# Fitting a helical minibinder to an ACT domain

An exposed β-sheet poses an awkward chemical problem. At this site on an ACT domain-containing protein from Bacillota, greasy side chains lie among hydroxyl groups and charges, so a binder has to cover the nonpolar patches while leaving their polar neighbours either water or a partner.

Here a script made substitutions in a 71-residue minibinder, and each mutant was compared with the reference, the best design up to that point. All structures and effects described are a model's predictions, untested by experiment.

Target sequence: MLRQISVFLENKKGRLAIATKLLGDRGIDLVALSIADTTDFGIMRCLVDRPDEAIAVLSENGFTASTTEVLAVQVPDVPGGLAHVLQIIDDAGINVEYLYSFVRTPNDNALILFRVDDTEKCQKLFAENGIVTLTDEQVYGGGCKAQ

Starting binder: GPRPLTEQEKAMLRDLIDFFKVLLEKLEENPDDEALKRQFEIIFSLLRRRSGGFLKDVIDELEDIYEEIVQ

The predicted pose of the binder on its target:
Amino acid sequence: MLRQISVFLENKKGRLAIATKLLGDRGIDLVALSIADTTDFGIMRCLVDRPDEAIAVLSENGFTASTTEVLAVQVPDVPGGLAHVLQIIDDAGINVEYLYSFVRTPNDNALILFRVDDTEKCQKLFAENGIVTLTDEQVYGGGCKAQ
Amino acid sequence: GPRPLTEQEKAMLRDLIDFFKVLLEKLEENPDDEALKRQFEIIFSLLRRRSGGFLKDVIDELEDIYEEIVQ
Repeated sequence: MLRQISVFLENKKGRLAIATKLLGDRGIDLVALSIADTTDFGIMRCLVDRPDEAIAVLSENGFTASTTEVLAVQVPDVPGGLAHVLQIIDDAGINVEYLYSFVRTPNDNALILFRVDDTEKCQKLFAENGIVTLTDEQVYGGGCKAQ
Repeated sequence: GPRPLTEQEKAMLRDLIDFFKVLLEKLEENPDDEALKRQFEIIFSLLRRRSGGFLKDVIDELEDIYEEIVQ
């Protein structure tokens, strides 16, 4: 499982730009990003190489941030690849709360981040079905390198 | 009665609860920080408006903790 950072964004102009600039100024690598937005507020969801430093930087600058467990799944970059993974999850009665993709393109595969209602059950399900999930080291330390 | 929450709505409410807990931990260290209090109150207002009774006991407990900290 990976640690996603979730950041509370008051519905004010420029807060997203400020948050991403703070991370960039510290050399923190932002490998995936998604925004959940409502009329009242937003939540920036991201994967970074140094989550504890990212939380510290954001907190020091008036942002509230927390962590959420997510699964990074290697999905074959072919028509129906994501649908196959989603069908396996659905057949097991696991709910997908949200998903998003990595900012950088992996080699021959898409990397998709899943937030589900039961992460431990989903991780076991993926292992049983030969679906590749990535660890922190595979995402940050060596990336999803070409073979 | 009220409609069931979607999975995205539940995820968002859980995110707000997690932000709440982060703010409480910081306020225990700095109970007089007005910026933290303001953020807590904003997120708390969102939780009450959007939860529709979902997680009411958790929200009430976290409010009680907040009031004890900031007195």

Residues belong to the binder unless identified as the target's.

## 1. Ile42→Val

Ile42, on helix 2, rested against target Phe8. Trimming it to valine gave a poorer predicted binder. Val42 touched target Glu10 instead, suggesting that the missing carbon had helped cover the aromatic ring.

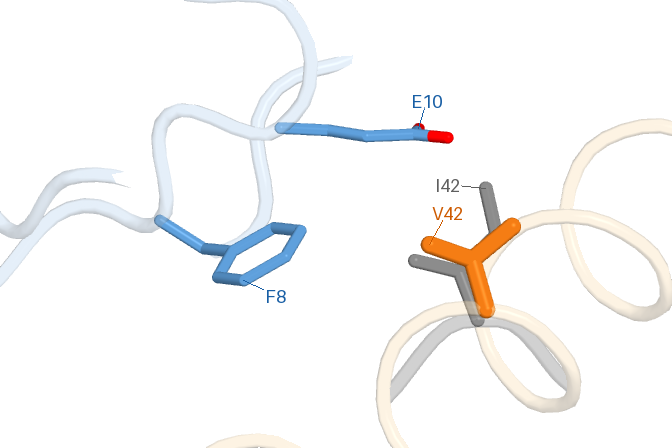
Ile42→Val, with the old side chain in gray, the new one in orange, and target Phe8 and Glu10 in blue. The close-ups each come from a single predicted structure, whose polar contacts are dashed; some don't hold up in repeat predictions, and the text doesn't count them.

## 2. Val22→Thr

On helix 1, Val22 lay against target Thr64 and Ser66. The threonine mutant was a poorer predicted binder. It could not be placed on the target with confidence, so no contacts explain the result.

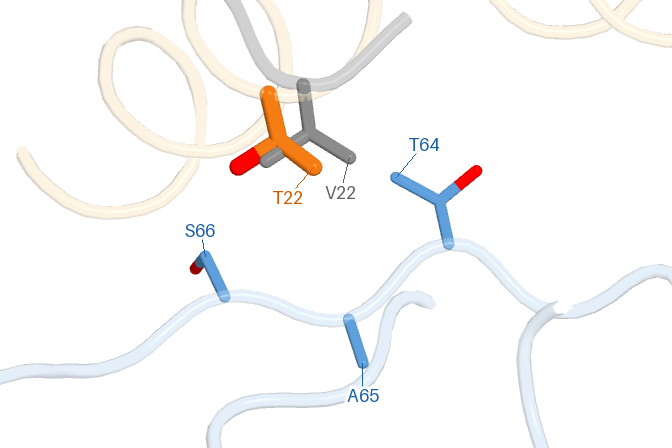
Val22→Thr beside target Thr64, Ala65 and Ser66.

## 3. Phe19→Leu

Phe19 reached from helix 1 across the sheet, touching target Ser6, Val7, Phe8, Ile43, Thr64, Ala65 and Ser66. Leucine made for a poorer predicted binder. It lost target Ser6, Val7 and Ile43, probably because it could not span the same surface as a flat ring.

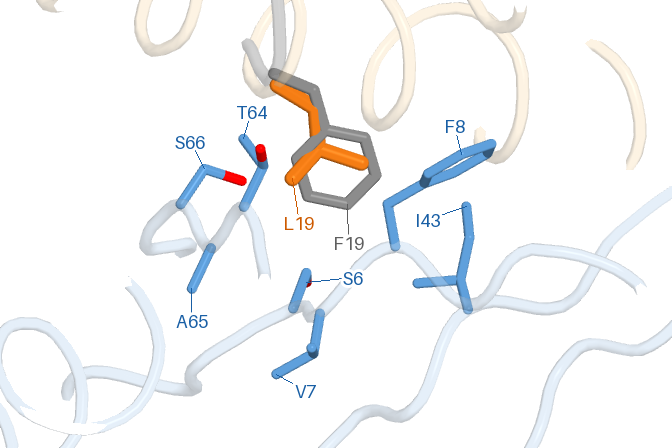
Phe19→Leu with target Ser6, Phe8, Ile43 and Thr64.

## 4. Asp15→Glu

Asp15, on helix 1, touched target Ile43 and formed a salt bridge with target Arg45. With glutamate, the design was a better predicted binder and became the reference. Glu15 kept both contacts and added packing and a hydrogen bond with target Ser6. The extra methylene apparently let one carboxylate serve both polar partners.

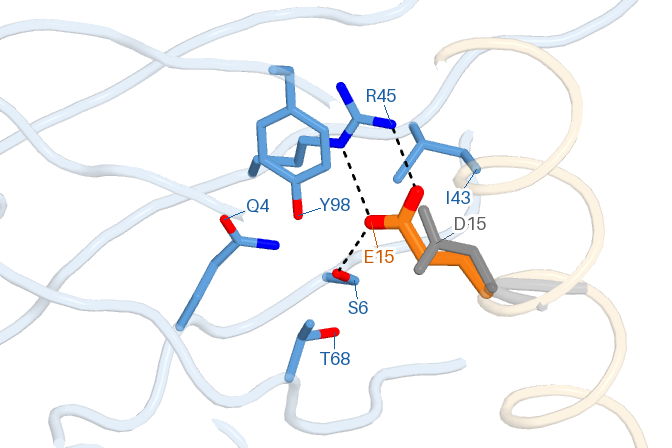
Asp15→Glu near target Ser6, Ile43 and Arg45.

## 5. Gln8→Glu, Ile42→Phe and Leu46→Phe

Gln8, on helix 1, only grazed the target. On helix 2, Ile42 and Leu46 shared target Phe8, with Leu46 also reaching target Asp40 and Phe41. Predicted binding was about the same, and the reference stayed.

Glu8 paired with target Arg45 and Phe42 extended to target Asp40 and Phe41, but Phe46 lost target Phe8. Gains and losses may have cancelled.

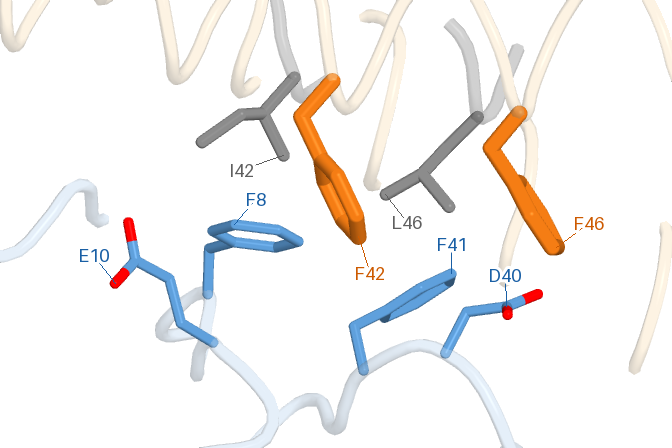
Leu46→Phe and Ile42→Phe with target Phe8, Asp40 and Phe41.

## 6. Phe19→Trp

Tryptophan replaced the Phe19 ring that lay across the target's strands. The result was a far poorer predicted binder. Trp19 made a hydrogen bond to the backbone of target Thr64 but packed only against that residue and target Phe8. The indole was probably too bulky to settle where the phenyl ring had.

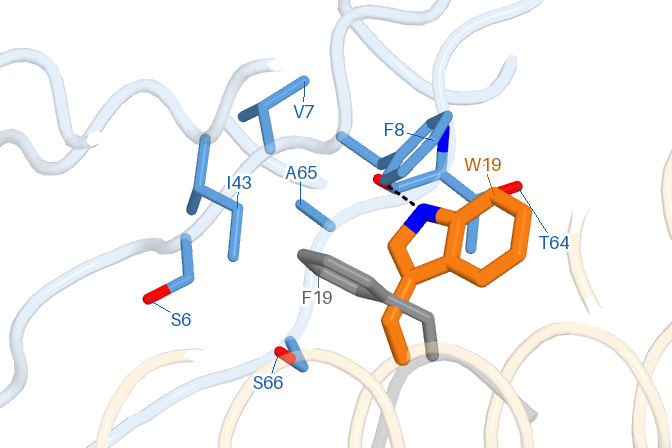
Phe19→Trp among target Ser6, Phe8, Thr64 and Ser66.

## 7. Glu7→Pro, Gln39→Arg and Ile42→Phe

Glu7, early in helix 1, touched target Asn95 and Glu97, close to the negative charges of target Glu97 and Asp117. On helix 2, Gln39 hydrogen-bonded to target Thr64 and Ile42 met target Phe8. This mutant was a better predicted binder, and all three substitutions were carried forward.

Pro7 kept the packing without the charge. Arg39 retained the hydrogen bond and added another to the backbone of target Gly62, plus a salt bridge with target Glu10, although it approached the positive target Arg15. Both Arg39 and Phe42 lay against target Phe8 and Glu10. Relief of repulsion, new polar bonds and fuller packing could each have contributed.

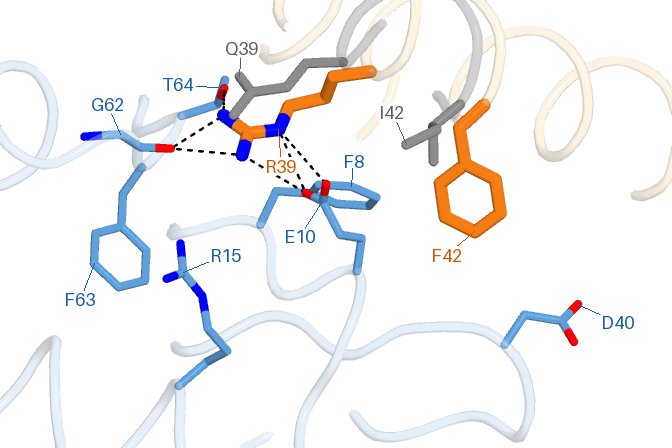
Gln39→Arg and Ile42→Phe with target Phe8, Glu10, Gly62 and Thr64.

## 8. Leu23→Glu, Arg49→Gly and Arg50→Lys

Leu23, on helix 1, covered target Thr64, while both helix 2 arginines formed salt bridges with target Asp40. Together the substitutions produced a poorer predicted binder. Glu23 hydrogen-bonded to target Thr64 and Lys50 kept its bridge, but Gly49 made no lasting contact. The lost charge pair, a more flexible helix or a partly buried acid might be responsible.

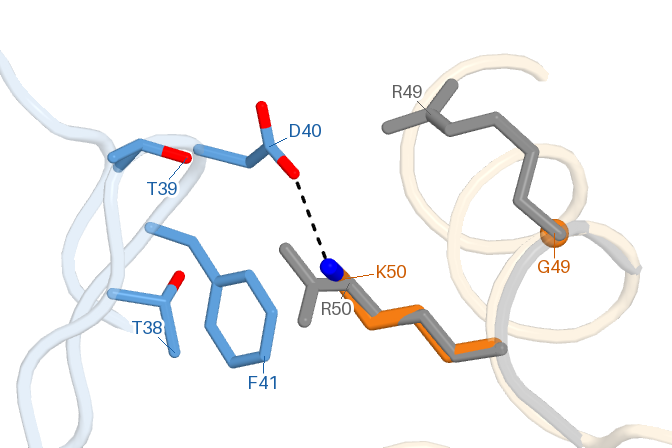
Arg50→Lys and Arg49→Gly beside target Asp40 and Phe41.

## 9. Leu16→Ile, Leu23→Ala and Arg39→Ala

Leu16, on helix 1, touched target Phe8 and Phe41, Leu23 met target Thr64, and Arg39 bonded to target Glu10, Gly62 and Thr64. A far poorer predicted binder emerged. Ile16 lost target Phe8, and neither alanine held a steady contact. Packing and polar bonds vanished together, so the cost cannot be assigned to one substitution.

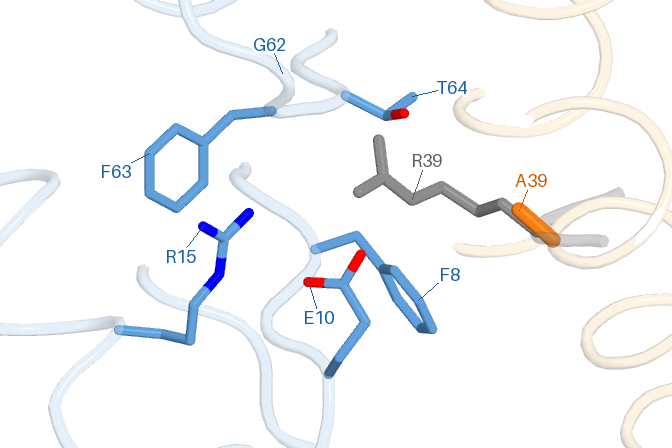
Arg39→Ala with target Phe8, Glu10, Gly62 and Thr64.

## 10. Gln8→Glu

Gln8 only brushed target Val96 and Glu97. With glutamate as the sole change, predicted binding hardly moved and the reference was kept. Glu8 again formed a salt bridge with target Arg45, perhaps adding little because Glu15 already paired with that arginine.

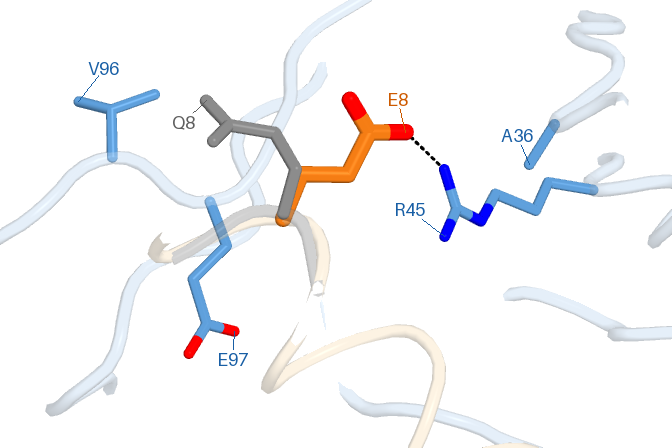
Gln8→Glu near target Arg45, Val96 and Glu97.

## 11. Glu15→Gln, Leu16→Val and Arg49→Tyr

Glu15 linked target Ser6 and Arg45, Leu16 spanned target Phe8 and Phe41, and Arg49 paired with target Asp40. This combination was a far poorer predicted binder. Gln15 hydrogen-bonded to both partners but lacked the charge for a salt bridge, Val16 lost target Phe8, and Tyr49 found no stable partner. Weaker charge pairing and thinner packing may both have mattered.

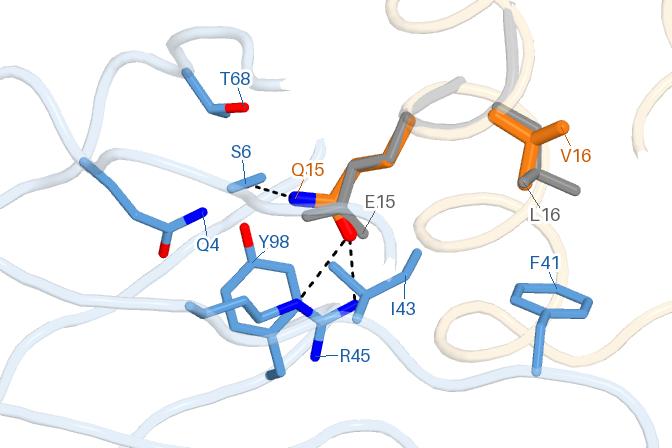
Glu15→Gln and Leu16→Val with target Ser6, Phe41 and Arg45.

## 12. Glu15→Val

Here only Glu15 changed, at its post beside target Ser6, Ile43 and Arg45. Valine left a far poorer predicted binder. It merely skimmed the sheet, with neither the hydrogen bond nor the salt bridge, which suggests that this position needs both reach and a polar tip.

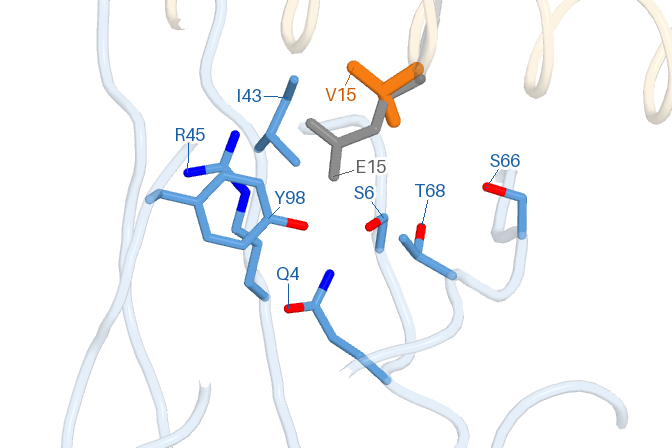
Glu15→Val facing target Ser6, Ile43 and Arg45.

## 13. Glu15→Val, Phe19→Met and Ile43→Val

Glu15 bonded to target Ser6 and Arg45, Phe19 spanned the sheet, and the binder's Ile43, on helix 2, touched target Phe8. The triple mutant was a far poorer predicted binder. Val15 packed only against target Ile43, Met19 lost target Ile43 and Ser66, and Val43 kept its contact. Since Val15 alone had been very costly, the other two substitutions cannot be judged.

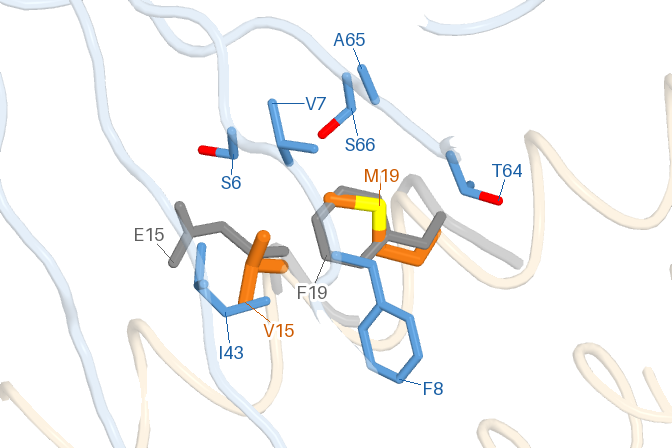
Phe19→Met and Glu15→Val with target Ser6, Phe8, Ile43 and Ser66.

## 14. Phe20→Ala

Phe20, on helix 1, had no persistent contact with the target. Alanine there gave a better predicted binder, which became the reference. Ala20 made no steady contact either, and Leu46 lost touch with target Asp40, so the contacts do not explain the gain. A change in how the binder's helices sit together is one possibility.

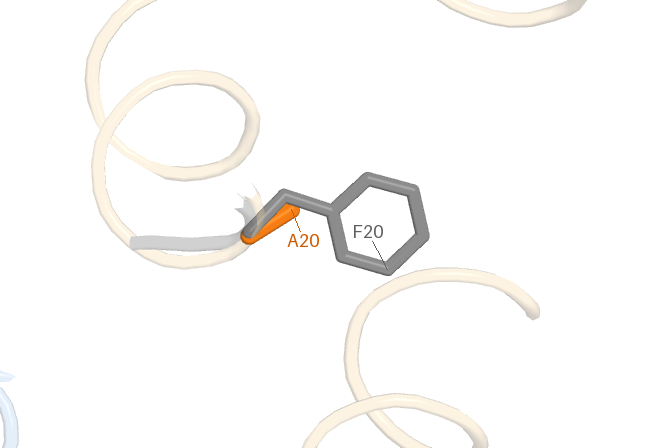
Phe20→Ala, with no target residue close enough to draw.

## 15. Ala11→Val

Ala11, on helix 1, nestled against target Glu97 and Tyr98. Enlarging it to valine yielded a poorer predicted binder. Val11 kept both neighbours, but Pro7 lost its packing and Glu15 its hydrogen bond to target Ser6. The branched side chain may have nudged this end of the helix away.

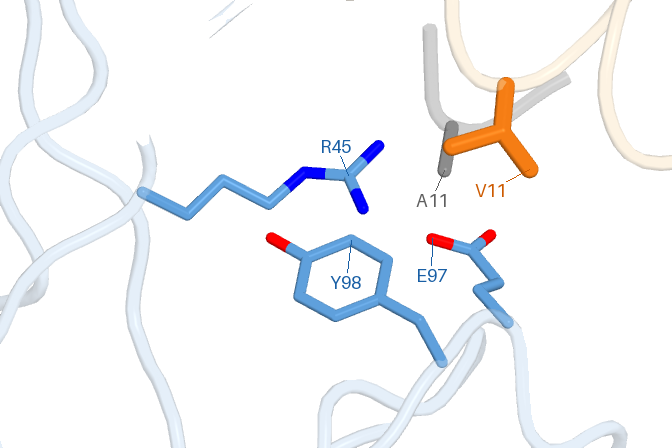
Ala11→Val beside target Arg45, Glu97 and Tyr98.

## 16. Arg50→Tyr

Arg50 formed a salt bridge with Asp40, in a target loop. The tyrosine mutant was a comparable predicted binder and was not adopted. Tyr50 hydrogen-bonded to the same aspartate, which probably sufficed while Arg49 still supplied a positive charge.

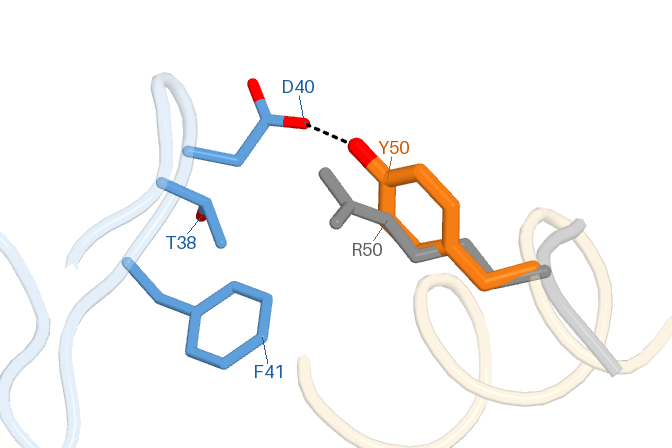
Arg50→Tyr with target Thr38, Asp40 and Phe41.

## 17. Leu46→Gly

Leu46 lay against target Phe8 and Phe41. Removing its side chain left predicted binding about level, and the reference stood. Gly46 had no lasting contact, but Phe42 picked up target Asp40 and Phe41, possibly compensating for the gap.

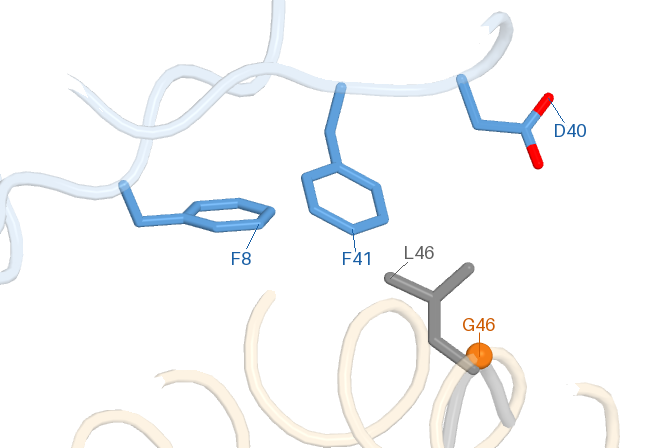
Leu46→Gly near target Phe8, Asp40 and Phe41.

## What this target wants from a binder

The best design was mutant 14, a far better predicted binder than the start, with a confidently modelled interface. It carried Glu7→Pro, Asp15→Glu, Phe20→Ala, Gln39→Arg and Ile42→Phe.

Final binder: GPRPLTPQEKAMLRELIDFAKVLLEKLEENPDDEALKRRFEFIFSLLRRRSGGFLKDVIDELEDIYEEIVQ

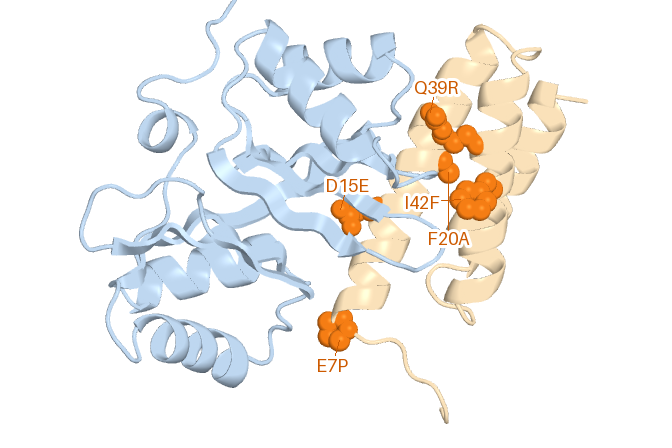
The final complex, with the target in pale blue, the binder in pale orange and side chains that differ from the start as orange spheres.

On helix 1, the predictions favor phenylalanine at 19 to lie across the sheet and glutamate at 15 to reach both target Ser6 and Arg45. They also prefer a small alanine at 11, valine over threonine at 22, and alanine over phenylalanine at 20, outside the interface.

Around target Phe8, they favor hydrophobic cover from Leu16, Phe42 and the binder's Ile43. At the edges, the best design matched charges: Arg14 with target Glu97, Arg39 with target Glu10, and Arg49 with target Asp40, while neutral Pro7 sat beside the target's acids. None of these residues was isolated by a single substitution, so their individual worth is less certain. Positions 8, 46 and 50 tolerated the single changes tried.

Above all, the predictions argue against shrinking or enlarging the side chain at 19, removing the acid at 15, crowding position 11 and thinning the cover on target Phe8 from position 42.